# Designing a minibinder against late endosomal/lysosomal adaptor and MAPK and MTOR activator 5

The surface covered by the binder consisted of a helix, the edge of a neighbouring β-sheet and the loops around them. It belonged to late endosomal/lysosomal adaptor and MAPK and MTOR activator 5 from Panpulmonata, and the binder was a 75-residue miniprotein.

Target sequence: MEKALEKQLEETFRIPGVVGVMCVDNNGLCLGAKGNTPRGSSGSISALASQATKLSTNGTNPVICLESEHGSVLIKKNEKLTTAIYKSS

Starting binder: MEIIQIRIDKNGRISIKIKTENGIKTLRKGSPKTPNFIKLLLKLLKEEKDGFFSSYYEKATEKEDDFIFIDFEDN

Folding the sequences together gives this model.
């Protein structure tokens, strides 16, 4: 059962440039992670993604892109979980 | 209107990509109509100071009013 999530995390982590990937449930619980991720941020990531969805009039889930000097973070929510992808610069 | 991307660059500038009936448009700078999202973002970044978020925290706390105005642009 956990194999599907683990396979998804592994496939994402293998994408060139990705240094971390984390999946978070709707309550902010980290469901799994690979690589360099700030696991203490799972609650904030989930809350931010939920607020972004509320900004859309159609309830769609925008991609949140945070750029920094260390790289970028891409955050997107789907029906059951939020995925954060940490990419190096 | 439909928000498809919220982007915050390394200088703390916010752009919001929206899909309209006339195509995709990019709103630059924050908007008073989105202050709850911007304030929550800044608050969460301050609470979660790690390597990826530390530069956002410094720039957000150094902004004069923590307000960014969004102008509609035809791009």
């Amino acid at each position: 059962m956990e194999k599907a999530l683990e396979k998804q995390l592994e496939e994402t982590f293998r994408i060139p440039g990705v240094v971390g990937v984390m999946c978070v449930d709707n309550n902010g619980l980290c469901l799994g992670a690979k690589g360099n991720t700030p696991r203490g941020s799972s609650g904030s990531i989930s809350a931010l993604a939920s607020q972004a969805t509320k900004l859309s009039t159609n309830g769609t889930n925008p991609v949140i892109c945070l750029e920094s000097e260390h790289g970028s973070v891409l955050i997107k929510k789907n029906e059951k979980l939020t995925t954060a992808i940490y990419k190096s610069s | 209107m439909e928000i498809i991307q919220i982007r915050i660059d390394k200088n703390g500038r916010i752009s919001i990509k929206i899909k309209t009936e006339n195509g995709i448009k990019t709103l630059r700078k924050g908007s008073p109509k989105t202050p709850n999202f911007i304030k929550l973002l800044l608050k969460l970044l301050k609470e979660e100071k790690d390597g990826f978020f530390s530069s956002y925290y410094e720039k957000a706390t150094e902004k004069e009013d923590d307000f960014i105005f969004i102008d509609f642009e035809d791009n």

All structures and outcomes here were computed by a structure prediction model rather than measured, and real binding may differ. Each design was made from, and compared with, the best one so far, called the current lead. The first lead was the starting binder, which could not be placed reliably on the target.

## The binder's first helix and its surroundings

The first design combined D9G, E48K and D50A and was a poorer predicted binder. It removed three acidic side chains from the binder's first strand and the loop after its first helix. Neither design had a dependable pose, so contacts could not explain the difference.

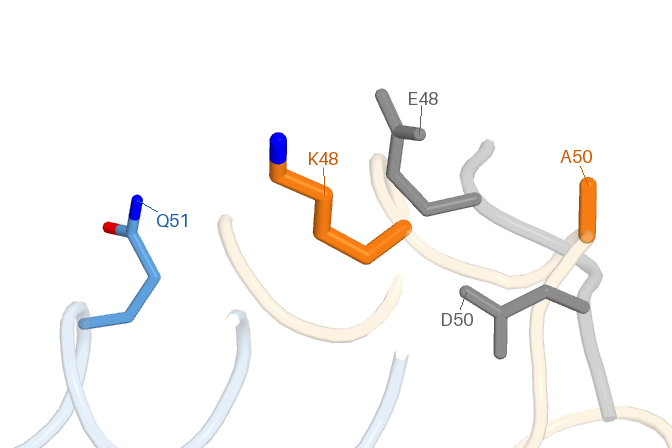
E48K and D50A near target Gln51, with the old binder laid onto the new pose, old side chains in gray, new ones in orange and target residues in blue. These views use one predicted model apiece and draw its polar contacts as dashes; the discussion ignores those that don't recur across predictions.

With L40A, L44F and F67V, the design was expected to be a far stronger binder and became the current lead. Binder Ala40 sat against target Leu48 and Gln51, while Phe44 reached target Ser44, Ile45, Leu48 and Leu66. Binder Val67 made no consistent contact. A small side chain one turn from a large one may have let the helices fit together, although no mutation was tested alone.

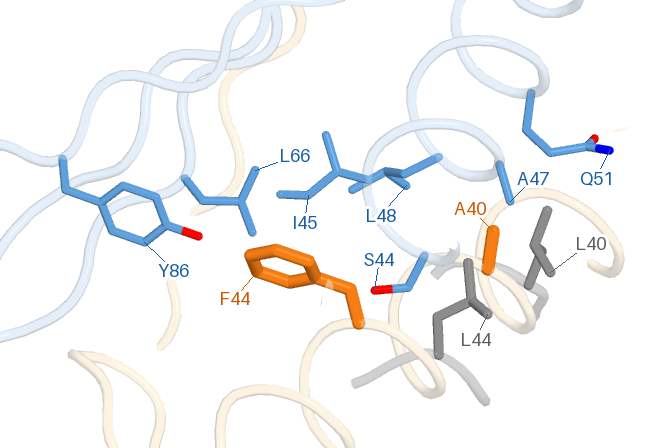
L44F and L40A with target Ser44, Ile45, Leu48, Gln51 and Leu66.

I4L, F44L and E48K gave a far poorer predicted binder, with no reliable placement. In the lead, Ile4 had touched target Ala52 and Pro62 and paired its backbone with Val63 and Cys65, extending the target's sheet. Binder Glu48 had hydrogen-bonded to target Ser41 and Tyr86. Disturbing either site, or removing the Phe44 ring, could have contributed.

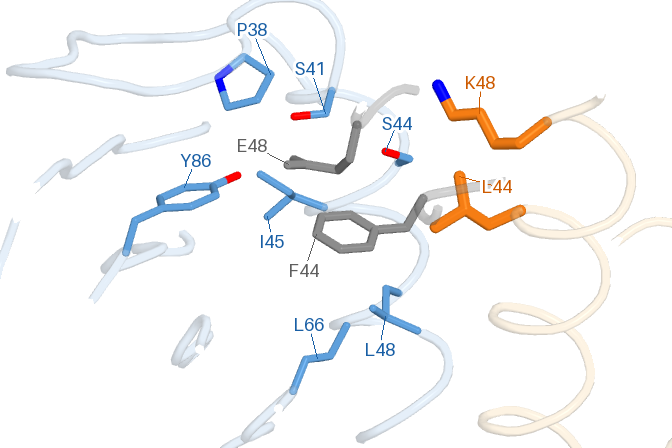
F44L and E48K laid onto the earlier pose, beside target Pro38, Ser41, Ile45, Leu48 and Tyr86.

The pair I18L and T61K produced a far better predicted binder and was carried forward. Binder Leu18, in the second strand, grazed target Leu55 and Thr57, where isoleucine had made no steady contact; position 61 stayed out of the interface. Elsewhere, binder Glu2, Phe44 and Phe53 gained contacts with target Thr57, Val73 and Ser72, respectively, suggesting an indirect improvement in fit.

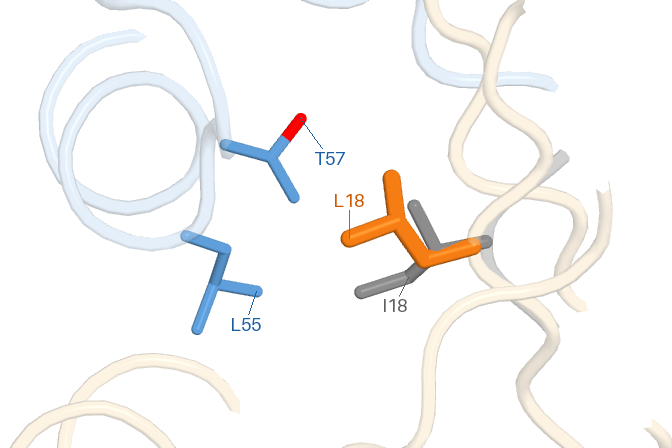
I18L with target Leu55 and Thr57.

## The aromatic loop and the helices flanking it

A design carrying R7H, E47N and F53E was expected to be a far weaker binder, and its position became uncertain. In the lead, Arg7 had formed a salt bridge with target Glu67, Glu47 had hydrogen-bonded to target Ser44, and Phe53 had covered target Leu66, Ser68, Ser72 and Val73. Burying a carboxylate on that partly hydrophobic patch was plausibly costly, though the other mutations may have mattered too.

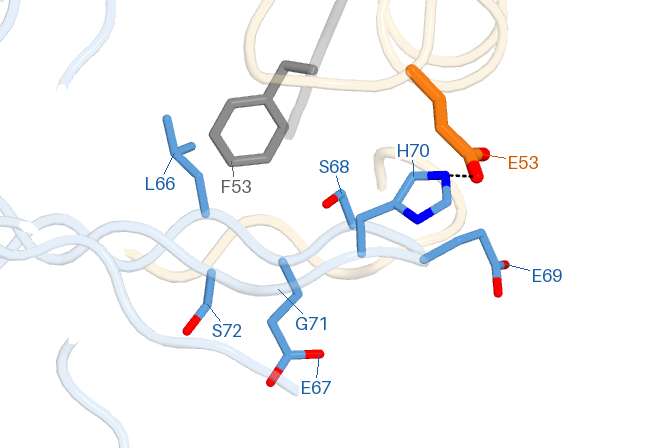
F53E with target Leu66, Glu67, Ser68 and Ser72.

L42Y, F44L and Y56F made a poorer predicted binder. Binder Leu44 touched only target Ser44 and Ile45, giving up the ring's reach to Leu48, Leu66 and Val73, and binder Ala40 lost target Gln51. Binder Tyr42 made no steady contact, while Phe56 kept target Ser68 and His70 and added Glu69. Reduced helix packing or the missing Tyr56 hydroxyl might have been responsible.

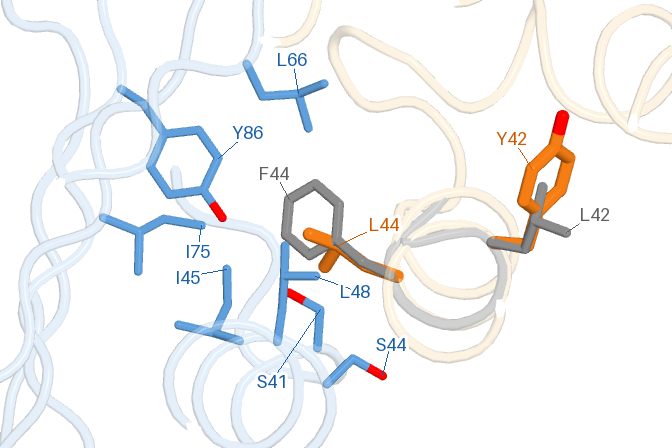
F44L and L42Y with target Ser44, Ile45, Leu48 and Leu66.

Next came L41Y, F52Y and F53N, a far poorer predicted binder that docked differently. Binder Phe52 had nestled among target Val19, His70 to Ser72 and Tyr86 to Ser88; Tyr52 instead lay against target Asn36, Thr37 and Pro38. Binder Asn53 held no steady contact, and position 41 moved from target Leu48 to Leu66. The more polar loop may have stopped anchoring the binder.

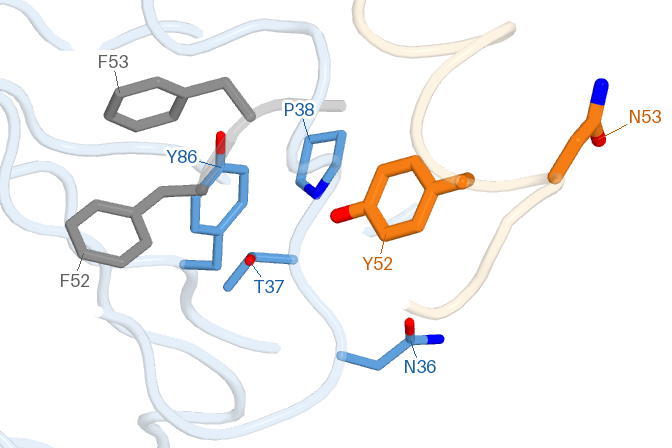
F52Y and F53N, with the old binder laid onto the new pose, near target Asn36, Thr37, Pro38 and Tyr86.

After K10Q and E47M, the design was expected to be a far weaker binder and lacked a trustworthy pose. Binder Lys10 had only brushed target Glu69, whereas Glu47 had made a hydrogen bond to target Ser44 that methionine was ill suited to replace.

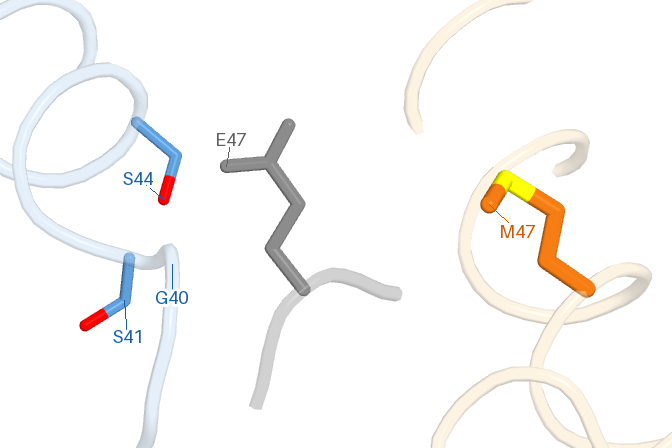
E47M laid onto the earlier pose, near target Gly40, Ser41 and Ser44.

E2N, F52Q and F53W together yielded a poorer predicted binder. The shorter binder Asn2 kept its backbone pairing with target Val63 but lost the hydrogen bonds to Ser56 and Thr57. Binder Gln52 retained only target His70. Trp53 spread further, onto target Glu67 and Gly71, but that apparently did not offset the losses.

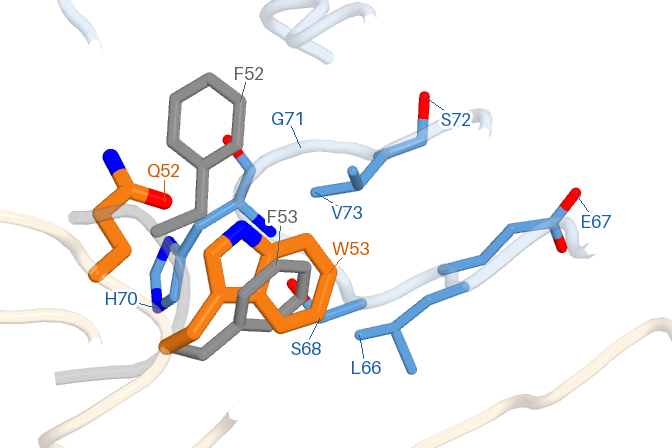
F53W and F52Q with target Leu66, Glu67, His70, Gly71 and Val73.

The combination of N36Q, L41W and E48L was a far poorer predicted binder, with no settled placement. In the lead, Asn36 had skimmed target Gln51, Leu41 had rested on target Leu48, and Glu48 had hydrogen-bonded to target Ser41 and Tyr86. A leucine side chain could not make those bonds, and tryptophan may have crowded the helices.

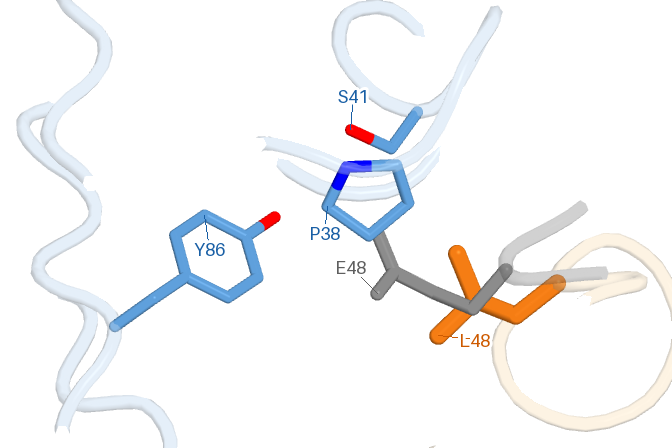
E48L with target Pro38, Ser41 and Tyr86.

K10Q with N36I left predicted binding about the same, and the lead was retained. Binder Gln10 still brushed target Glu69, Ile36 packed against target Gln51, and Phe44 lost target Val73. Because K10Q was tolerated here, E47M became the likelier cause of the earlier large decline.

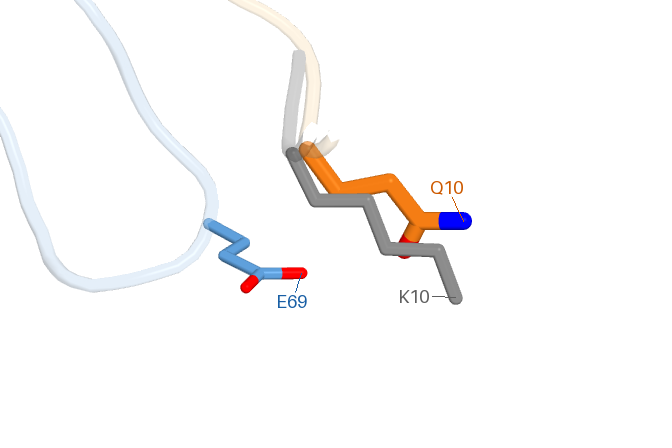
K10Q with target Glu69.

The design with F44L, E47K and Y56F was expected to be a weaker binder. Binder Leu44 again reached only target Ser44 and Ile45, and Phe56 again added target Glu69. Lys47 lay against target Ser41 without the hydrogen bond to Ser44, while binder Ala40 and Phe52 lost target Gln51 and His70, respectively. The cost could not be assigned to one mutation.

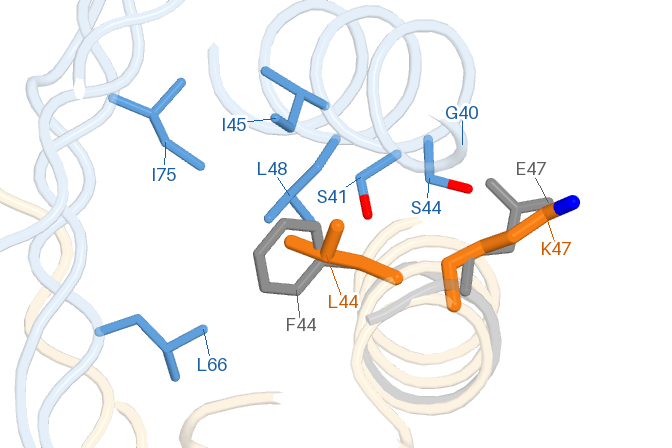
F44L and E47K with target Ser41, Ser44, Ile45 and Leu48.

## The paired strand and the hydrophobic surface beside it

Introducing I4Y and F52Y gave a poorer predicted binder. Binder Tyr4 preserved the strand pairing and added a hydrogen bond to the backbone of target Ala52, but nearby Glu2 lost packing against target Thr57 and Pro62. Binder Tyr52 lost target Val19, Ser72 and Ser88, suggesting that this pocket accommodated the extra hydroxyl poorly.

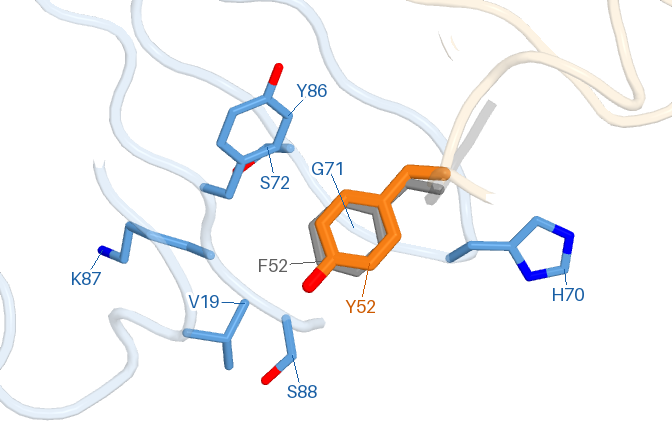
F52Y with target Val19, His70, Ser72, Tyr86 and Ser88.

With P35K, K43N and F44L, the design was a better predicted binder and became the current lead. The contacts did not explain why. Binder Lys35 made no steady contact, Asn43 grazed target Ser44 as lysine had, and Leu44 covered less than phenylalanine. Binder Glu47 and Glu48 also lost their hydrogen bonds to target Ser44 and Ser41. The Phe44 ring was evidently dispensable here, which cautioned against blaming earlier declines on F44L alone.

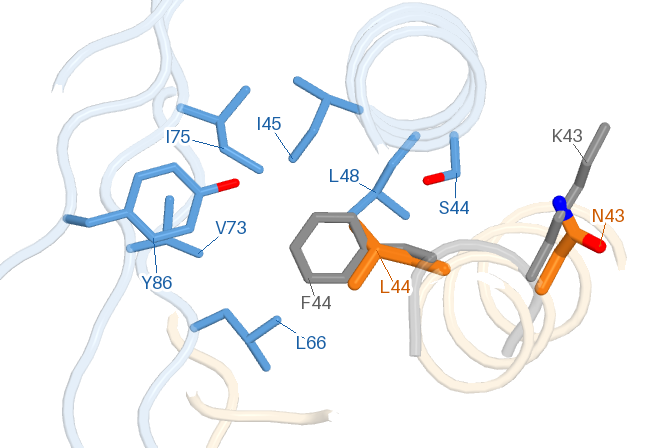
F44L and K43N with target Ser44, Ile45, Leu48, Leu66 and Val73.

Q5L, F37Y and F52L resulted in a far poorer predicted binder with a shifted pose. Binder Leu52 left the pocket for target Pro38 and lost the backbone hydrogen bond to target Ser68. Binder Tyr37 lost target Leu48, while Leu5 met target Val63. Hydrophobicity alone seemed insufficient at position 52, where the flat ring may have mattered.

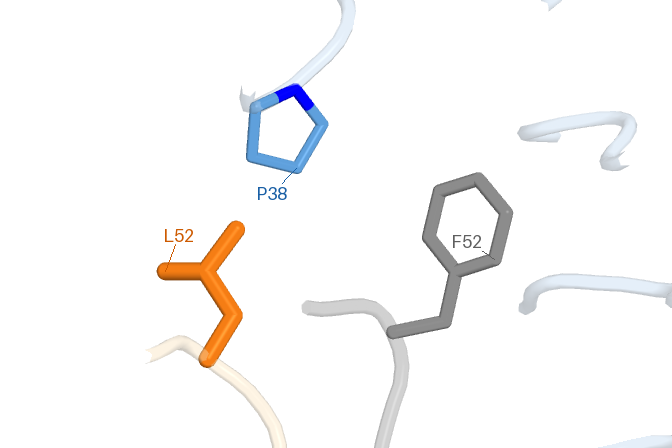
F52L near target Pro38, with the old binder laid onto the new pose.

A design bearing I3M, K25H and F37M was expected to bind about as well as the lead and was not kept. Binder Met37 covered the same target residues as phenylalanine (Leu48, Gln51, Ala52 and Leu55), suggesting that a flexible nonpolar chain could serve there. Binder His25 still touched target Thr57, and Met3 rested on target Val63.

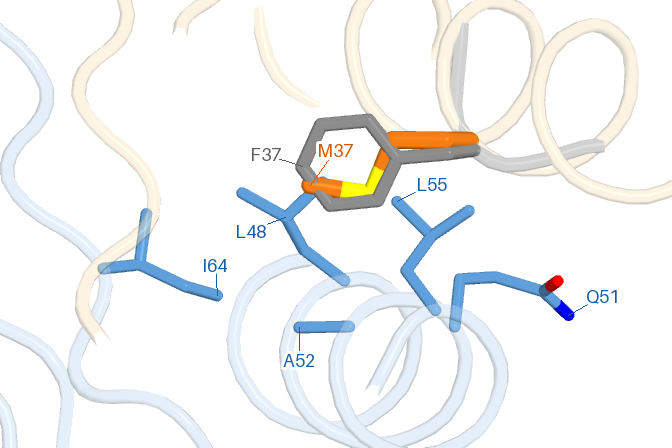
F37M with target Leu48, Gln51, Ala52 and Leu55.

I4L, G51Y and F53V made a far poorer predicted binder. Binder Leu4 lost its packing against target Ala52 and Pro62 and its backbone bond to Cys65; β-branched isoleucine may have suited the strand better. Binder Val53 lost the ring's whole patch around target Leu66 and Val73, and Tyr51 only skimmed target His70.

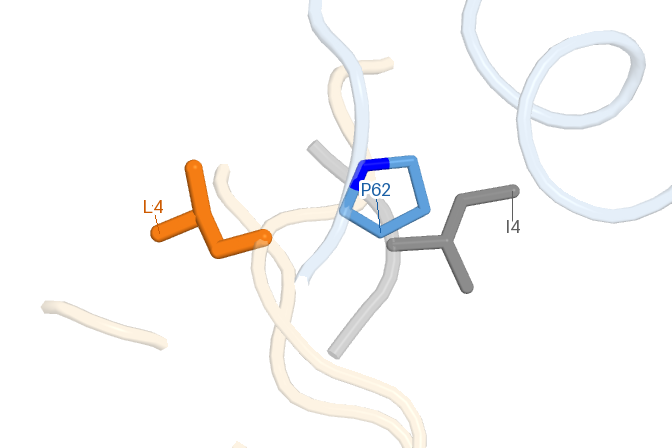
I4L near target Pro62, with the old binder laid onto the new pose.

With E2S and L44Y, the design was expected to be a far weaker binder. Binder Ser2 lost the hydrogen bonds to target Ser56 and Thr57, as asparagine had, and Lys25 lost target Thr57. Binder Tyr44 gained packing that included target Leu48, Leu66 and Val73, plus a hydrogen bond to Tyr86. Releasing the target's loop may have outweighed those gains, although tyrosine could have carried its own cost.

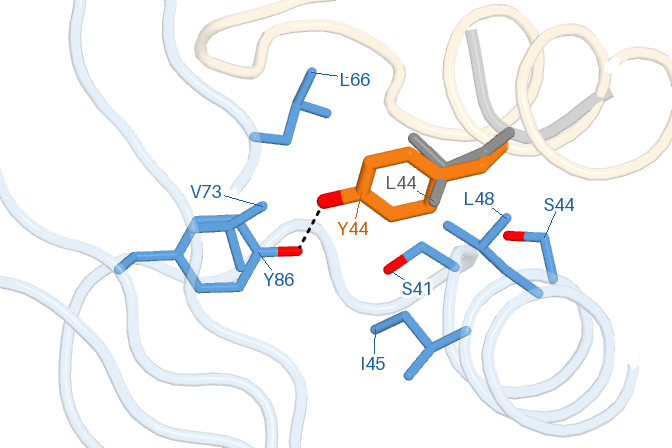
L44Y with target Ser44, Ile45, Leu48, Leu66, Val73 and Tyr86.

## The interface as a whole

The best design was the lead formed by adding P35K, K43N and F44L. It was a far better predicted binder than the start and had a confidently modelled interface. It carried I18L, P35K, L40A, K43N, T61K and F67V, with position 44 back at leucine.

Final binder: MEIIQIRIDKNGRISIKLKTENGIKTLRKGSPKTKNFIKALLNLLKEEKDGFFSSYYEKAKEKEDDVIFIDFEDN

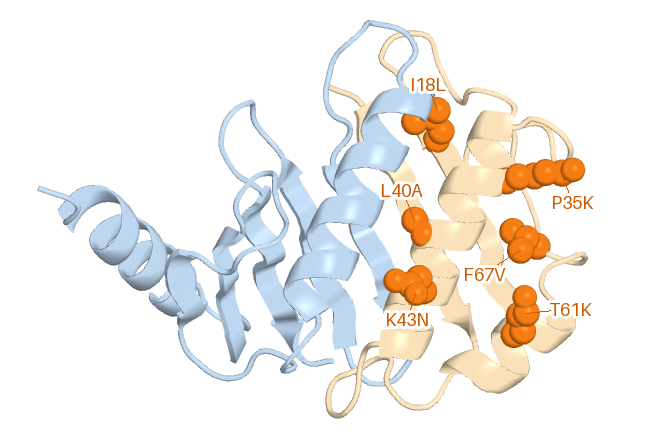
The final complex, with the target in pale blue, the binder in pale orange and side chains that differ from the start as orange spheres.

The predictions favored three connected features, each inferred from mutations made in groups. The first was a binder strand paired with target Val63, Cys65 and Glu67. It carried isoleucine at position 4, a long hydrogen-bond acceptor (Glu2) reaching target Ser56 and Thr57, and Arg7 opposite target Glu67.

The second was a nonpolar helix face around target Leu48, with phenylalanine or methionine at binder position 37, a small alanine at 40, leucine at 41, and leucine or phenylalanine at 44. Glutamates followed at 47 and 48.

The third was the binder's aromatic loop, with Phe52 in the pocket by target Val19 and Tyr86, and Phe53 over target Leu66 and Val73.

The predictions disfavored designs that replaced either loop phenylalanine or Ile4, shortened Glu2, put a bulky aromatic at 41, or removed the acid at 47 or 48.